Antibody Fv design against a PqqD family protein

Target, a PqqD family protein from a Gemmatimonadales bacterium (possibly a single domain): MGSSTVYSRVPGIEVAPMQGESILFDPTTNRFCLLNDTAAAVWEHLANPATIEQISAELLIHFEAPAPAQVEQDVRAALEQFIELAFVAPEVAA

Starting Fv: VH: EVQLQQSGAELVKPGASVKLSCTSSGFSLTDSIIQWVKQRPEEGLEWIGRIDLKTNSIKYDPKFQGKATITVDTSSNTAYLQLNSLTSEDTALYYCTRLDVDPGDILHYWGQGTLVTVSA VL: DIQMTQSPASLSASVGETVTITCRASGNIANLLSWFQQKQGKSPQLLVYSASRLADGVPSRFSGSGSGTQYSLKINSLQPEDFGTYYCQHLRGSPRTFGGGTKLEIK

The predicted pose of the binder on its target:
């Protein structure tokens, strides 16, 4: 995954609460994903298209997340999972 | 282009309060961070605090907790710094800064500064 | 709270020389470090962000480097307009403290 690549939500993915957490659900494929805190933050940030660098900077600057090296790794992992499920797609960088 | 216009100089007595303003032009403050910075004459920069419009959170340096209050009016793109219980140690130039976190960029913008003079 | 230690506090150099200013953070700031130049009577201006990226319009004789807790600003081939005071600031967490500044005087 390149840091300059822009990622965006695939349309039609639904969010449902589940006992203090959230689930993403695609009603057309019946795929779902339970969101941990990092994945939820990544998903929320992708309300607008964003790069890994922008998402990571948001977590560090706006949310003041601890463990900076782990933040980028966790963002990459969440995006990889979302792409595998077809919840997020890469775009040409804007 | 982004420009930050700060309110005019203040001459105030000890014990009073003052409220400084910082208006952003060029584009909306949405998702920006507004910071306030103190600089006493011939001295360095001291970070006072910031308001984060993306997370709706406000943070202060502990040295300014209780001294400073940061607010914002998003409809007018104006941030405010209120300083309470003024003393001679509060005589300084006060800057607002705007921080935008964009793809690949972390952009800093500075206002022109507002001089506050506390004099008996 | 992360504290920034900037050195030297003052520095004299001649036009054409190369100088280096350093900032040390008391904890890892993940390259979230900006460098500013403040000329007498003026607001600070951004030179470098994200430790090593030049702001638009900044001459290429300026460069930033470093990682973790140690960062540097290098000015190659000093020009008369480079004198002033330089500050670093970190953006990791709060408070977002500044270094103490380096006053650069041209001999």

The starting Fv sits on the end of a target helix (Q54, L60, I61, H62), the following loop (F63, E64) and nearby P68. Heavy-chain loops surround H62, both chains meet at I61 and E64, and the light chain covers L60 and P68.

Binder residues carry H: or L: for heavy or light chain and are numbered sequentially along each chain. Unprefixed residues belong to the target. All structures and outcomes here are computed, and none has been confirmed by experiment. Each variant is compared with the parent, the best design up to that point.

1. H:D31S/H:P103T/L:R53N. In the starting design, H:D31 grazes H62, H:P103 rests against Q54, and L:R53 forms a salt bridge with E53. The changes are expected to leave the complex about as strong as before, so the parent stays. H:T103 hydrogen-bonds to Q54 through its backbone, while H:S31 and L:N53 make no lasting contact. Salt bridges from H:K59 and L:R96 to E64 also go. The E53 bridge appears dispensable, unless gains elsewhere mask its loss.

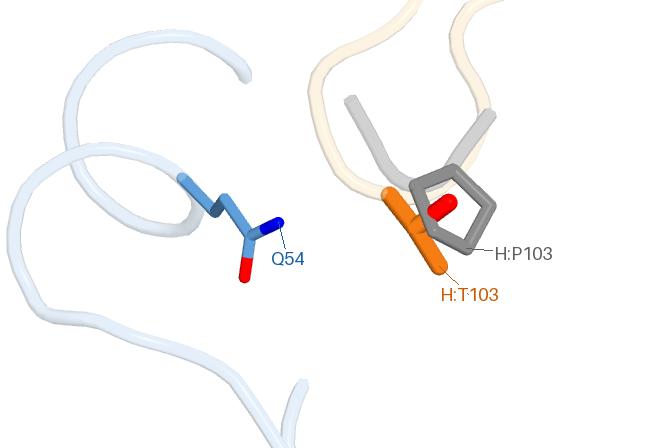
H:P103T beside Q54, with the old binder laid onto the new pose and, as in all close-ups, the old side chain gray, the new one orange and target residues blue. Throughout, dashed lines are the polar contacts of just the one model drawn; a bond that most other predictions lack is treated as absent in the text.

2. L:R53Q/L:S94Y. L:R53 pairs with E53, and L:S94 hydrogen-bonds to E64. For predicted binding, the pair is very harmful and is dropped. The variant cannot be placed reliably on the target. Since variant 1 tolerates losing the arginine, suspicion falls on the tyrosine, which may be too large to sit beside E64.

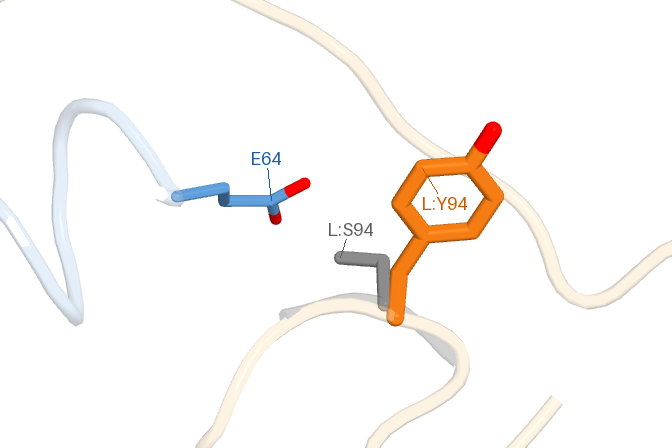
L:S94Y near E64, with the variant laid onto the parent's pose.

3. H:T55L. The threonine, in CDR-H2, lies against H62 and F63. Modelled recognition of the target is poorer than in the parent, which is retained. The binding geometry becomes uncertain. This spot may prefer a side chain with a polar group, although the threonine shows no hydrogen bond to the target.

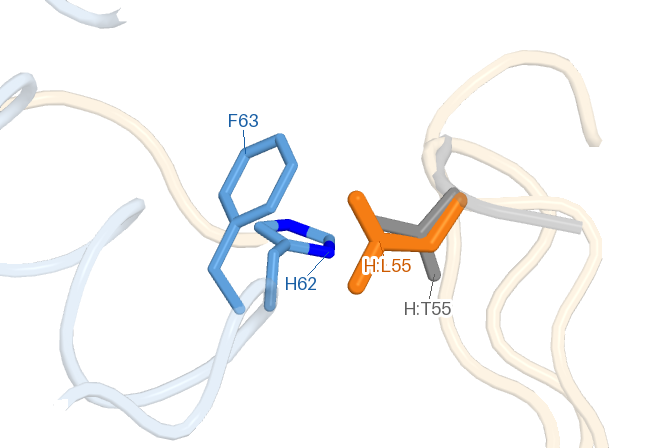
H:T55L near H62 and F63, with the variant laid onto the parent's pose.

4. H:D52N/L:G93N. H:D52 touches H62 and hydrogen-bonds to it, while L:G93 only brushes L60 and E64. These changes are expected to weaken the complex and are set aside. No dependable pose emerges. An amide may be a poorer partner for the histidine than a carboxylate, but the two changes are not separated here.

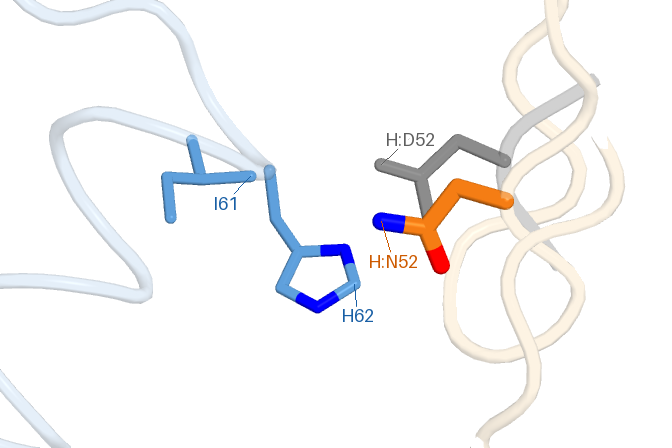
H:D52N near I61 and H62, with the variant laid onto the parent's pose.

5. L:L32I. This CDR-L1 leucine makes hydrophobic contact with L60 and I61. The change is predicted to harm binding, so leucine stays. The variant's placement is uncertain. Isoleucine is the same size but branches closer to the backbone, which suggests that this patch is sensitive to shape.

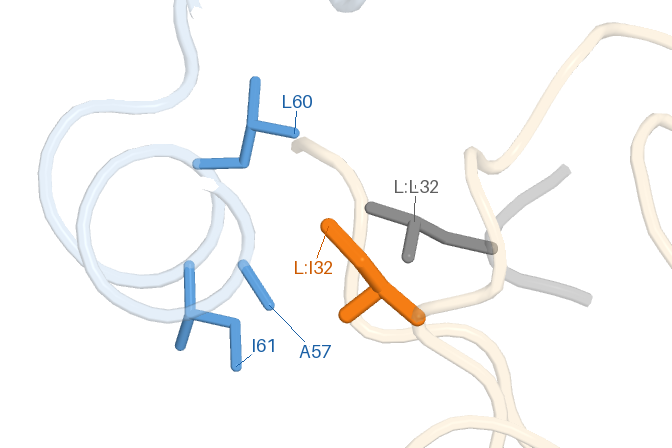
L:L32I beside A57, L60 and I61.

6. H:V101Q/L:R92Y/L:S94H. H:V101 sits against I61 and H62, L:R92 lies on P68, and L:S94 bonds to E64. Computed recognition is far poorer than in the parent, and none of the changes is kept. There is no trustworthy pose to inspect. A ring at L:94 again accompanies a large loss, though the long glutamine could also crowd the helix.

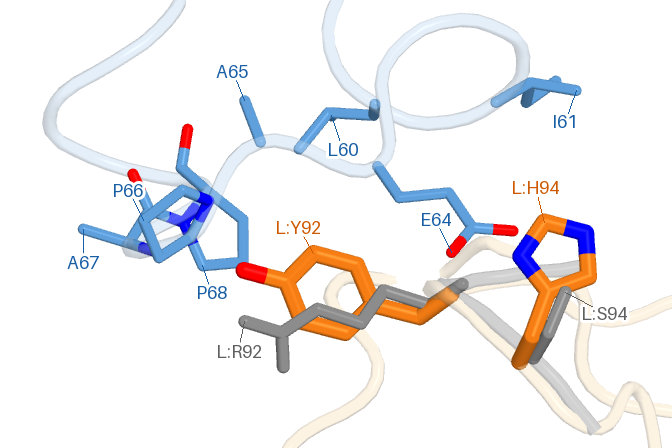
L:R92Y/L:S94H near L60, I61 and E64 through P68, with the variant laid onto the parent's pose.

7. H:L99F/L:L32F/L:S94L. H:L99 is at the fringe of I61, L:L32 covers L60 and I61, and L:S94 offers its hydroxyl to E64. The set is expected to weaken the complex greatly and is discarded. The Fv finds no well-defined position. Two added rings may overfill the space around I61, and leucine cannot replace the serine's hydrogen bond, but the loss cannot be assigned to one change.

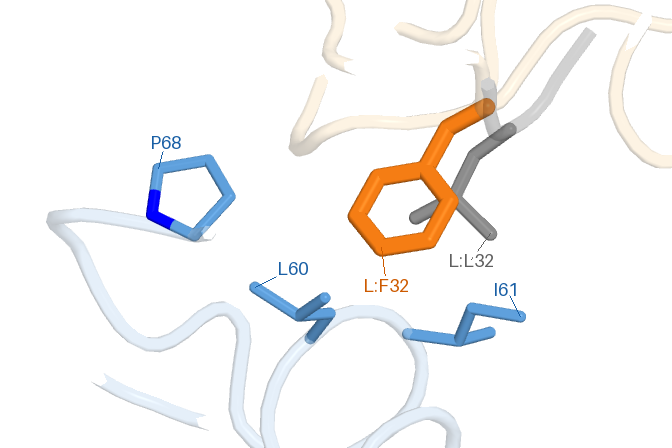
L:L32F near L60, I61 and P68, with the variant laid onto the parent's pose.

8. H:T55Y/L:R92F. H:T55 contacts H62 and F63, and L:R92 contacts P68. For predicted binding, the pair is beneficial, and this variant becomes the parent. H:Y55 keeps both contacts and reaches a neighboring helix to hydrogen-bond with H45. L:F92 covers L60 as well as P68, and H:K54 moves its salt bridge from E58 to E44. Either the wider heavy-chain footprint or the added nonpolar contact could account for the gain.

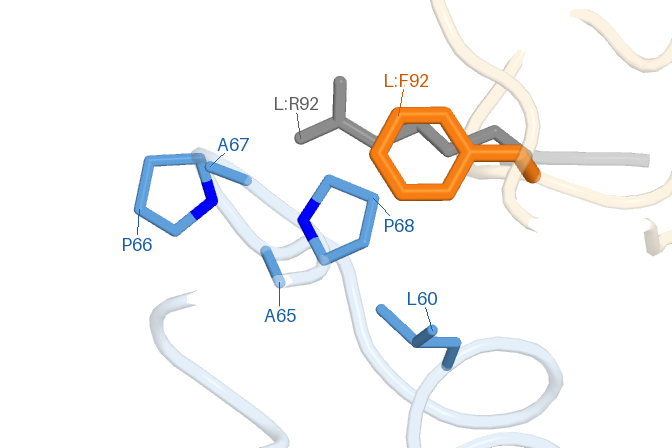
L:R92F beside L60 and A65 through P68.

9. H:V101T. In the new parent, this CDR-H3 valine lies against E58 and I61. Modelled recognition improves, and the change is carried forward. Threonine stays on I61 and hydrogen-bonds to E58 and H62, while H:P103 gains contact with H45 and Q54. Threonine has nearly the shape of valine, so it probably preserves the fit while giving the polar neighbors a partner.

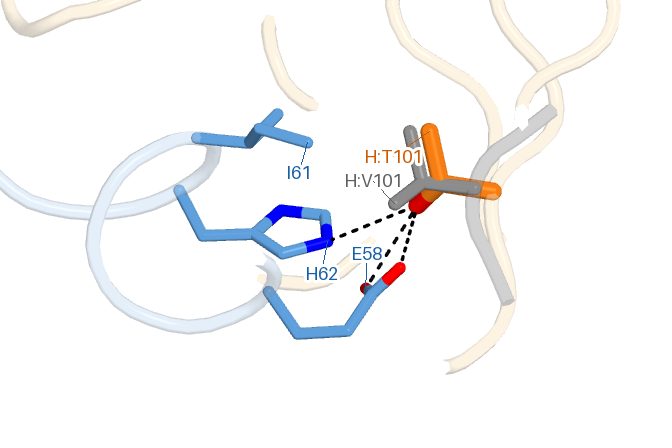
H:V101T beside E58, I61 and H62.

10. H:G104Y/L:L91F/L:F92L. H:G104 skims Q54, L:L91 makes only slight contact with L60 and I61 in this parent, and L:F92 covers L60 and P68. The changes are expected to weaken the complex sharply and are not kept. H:Y104 reaches N48, P49 and Q54 and bonds to the P49 backbone, while both light-chain positions keep similar contacts. However, H:K54 loses its packing on E44 and H45, and H:Y55 loses its bond to H45. The added bulk may shift CDR-H2 away from that helix.

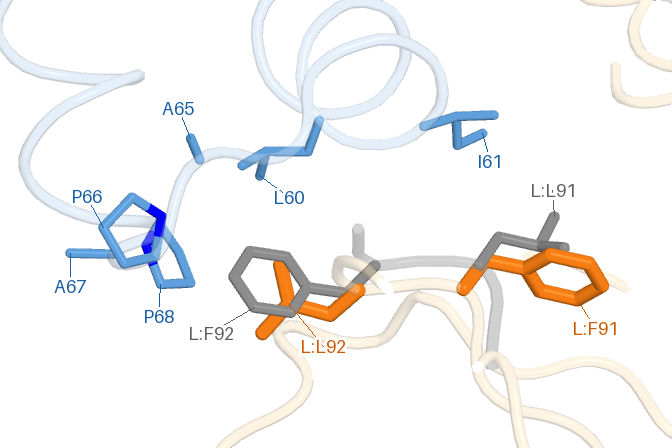
L:L91F/L:F92L beside L60, I61 and A65 through P68.

11. L:A30Y/L:G93N. L:A30 touches P68, and L:G93 lies at the edge of L60 and E64. The pair is predicted to harm binding, so the parent is unchanged. L:Y30 spans L60 and P68, and L:N93 meets E64 and bonds to the A65 backbone. The same CDR-H2 contacts with E44 and H45 disappear as in variant 10, and their loss may outweigh the local gains.

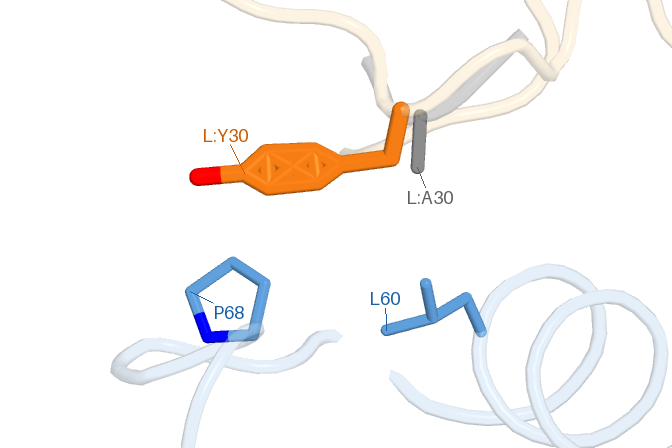
L:A30Y beside L60 and P68.

12. L:A30Y/L:F92V/L:G93N. The parent has L:A30 on P68, L:F92 on L60 and P68, and L:G93 just within reach of L60 and E64. Computed recognition is improved, and this variant becomes the parent. L:V92 keeps only P68, while L:Y30 covers L60, P68 and A69 and bonds to the A69 backbone. L:N93 bonds to the A65 backbone. New backbone bonds also run from H:R50 to I61 and H62 and from L:R96 to L60.

Only L:F92V separates this from variant 11, so valine is what makes the combination favorable. Rings at both L:30 and L:92 probably compete for the L60/P68 surface, and the smaller residue lets the tyrosine settle.

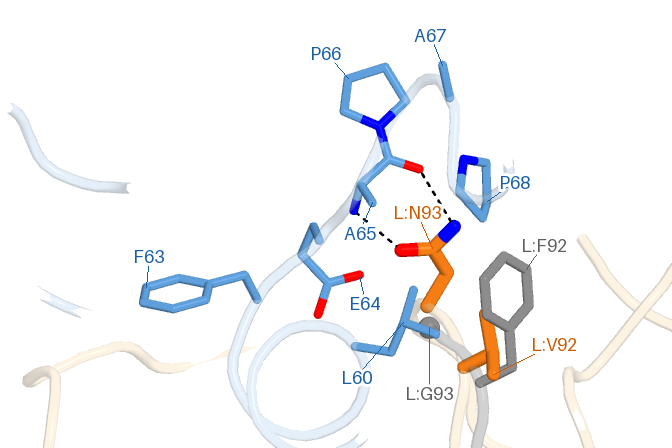
L:F92V/L:G93N beside L60 and F63 through P68.

13. H:Y55S/L:V92L. H:Y55 bonds to H45 and lies on H62 and F63, and L:V92 touches P68. The changes are expected to weaken the complex and are dropped. H:S55 touches F63 and bonds to the H62 backbone but does not reach H45. L:L92 still contacts P68. H:R50 trades its backbone bonds for a salt bridge to E64, and H:K54 shifts toward E58. Lost reach at H:55 and renewed crowding at L:92 are both plausible causes.

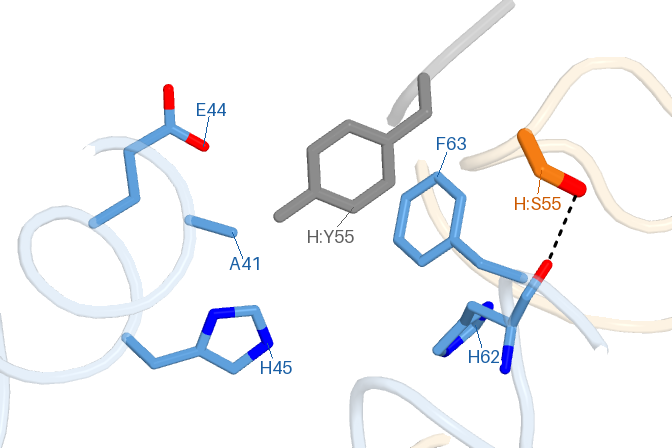
H:Y55S near A41, E44, H45, H62 and F63.

14. H:D52L/L:L32Y. H:D52 bonds to H62, and L:L32 fits against A57, L60 and I61. For predicted binding, the pair is very harmful, and the parent stands. The pose is too uncertain to read contacts from. Leucine cannot hydrogen-bond to the histidine, and tyrosine is probably too bulky for a spot where even isoleucine fares poorly.

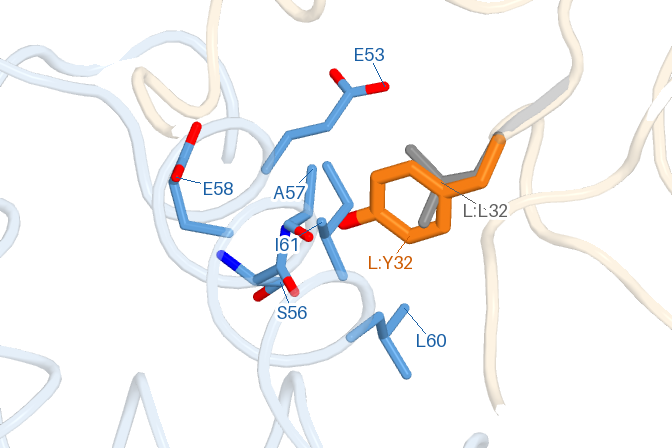
L:L32Y near E53, S56, A57, E58, L60 and I61, with the variant laid onto the parent's pose.

15. H:D31S. This CDR-H1 aspartate makes marginal contact with H62. Modelled recognition is about equal to that of the parent, which is retained. Serine has no persistent target contact, so the position appears peripheral, in line with variant 1.

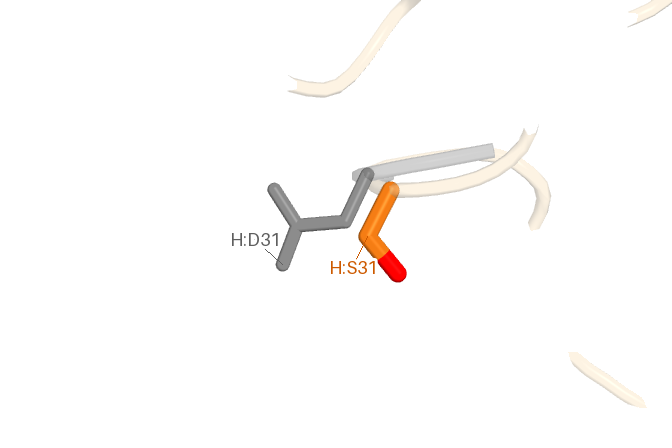
H:D31S, with no target residue close enough to be drawn.

The best design is variant 12, which differs from the start by H:T55Y/H:V101T/L:A30Y/L:R92V/L:G93N. Its interface is modelled with confidence, and its predicted binding is far better than that of the starting Fv.

Final Fv: VH: EVQLQQSGAELVKPGASVKLSCTSSGFSLTDSIIQWVKQRPEEGLEWIGRIDLKYNSIKYDPKFQGKATITVDTSSNTAYLQLNSLTSEDTALYYCTRLDTDPGDILHYWGQGTLVTVSA VL: DIQMTQSPASLSASVGETVTITCRASGNIYNLLSWFQQKQGKSPQLLVYSASRLADGVPSRFSGSGSGTQYSLKINSLQPEDFGTYYCQHLVNSPRTFGGGTKLEIK

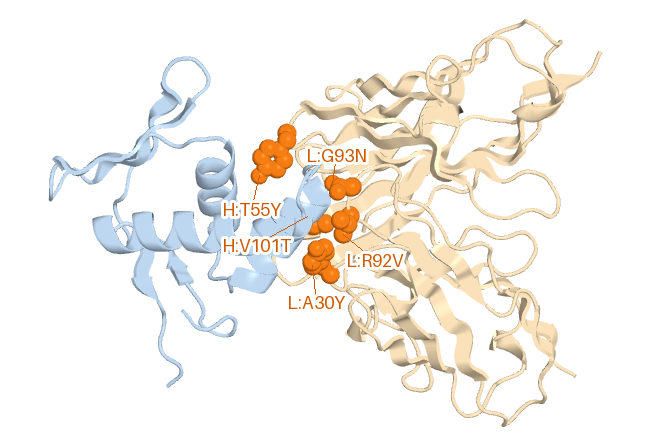
The final complex, with the target pale blue, the binder pale orange and side chains that differ from the start as orange spheres.

For this target, the predictions favor close nonpolar packing on L60 and I61, with polar partners around H62 and E64. Leucine at L:32 and isoleucine at H:106 supply the packing. Aspartate at H:52 and threonine at H:101 bond to H62, and the threonine also serves E58. Serine at L:94 and arginine at L:96 hold E64, while H:R50, L:N93 and L:R96 bind exposed target backbone.

At the edges, the favored designs reach E44 and H45 with H:K54 and H:Y55, and cover P68 and A69 with L:Y30 next to a small valine at L:92. H:31 appears tolerant of change.

The predictions argue against leucine at H:55, reshaping L:32, and rings at L:30 and L:92 together. Replacing H:D52 or enlarging L:S94 also looks unfavorable, though both are tested only alongside other changes. Added contacts do not appear to pay when they cost CDR-H2 its hold on E44 and H45.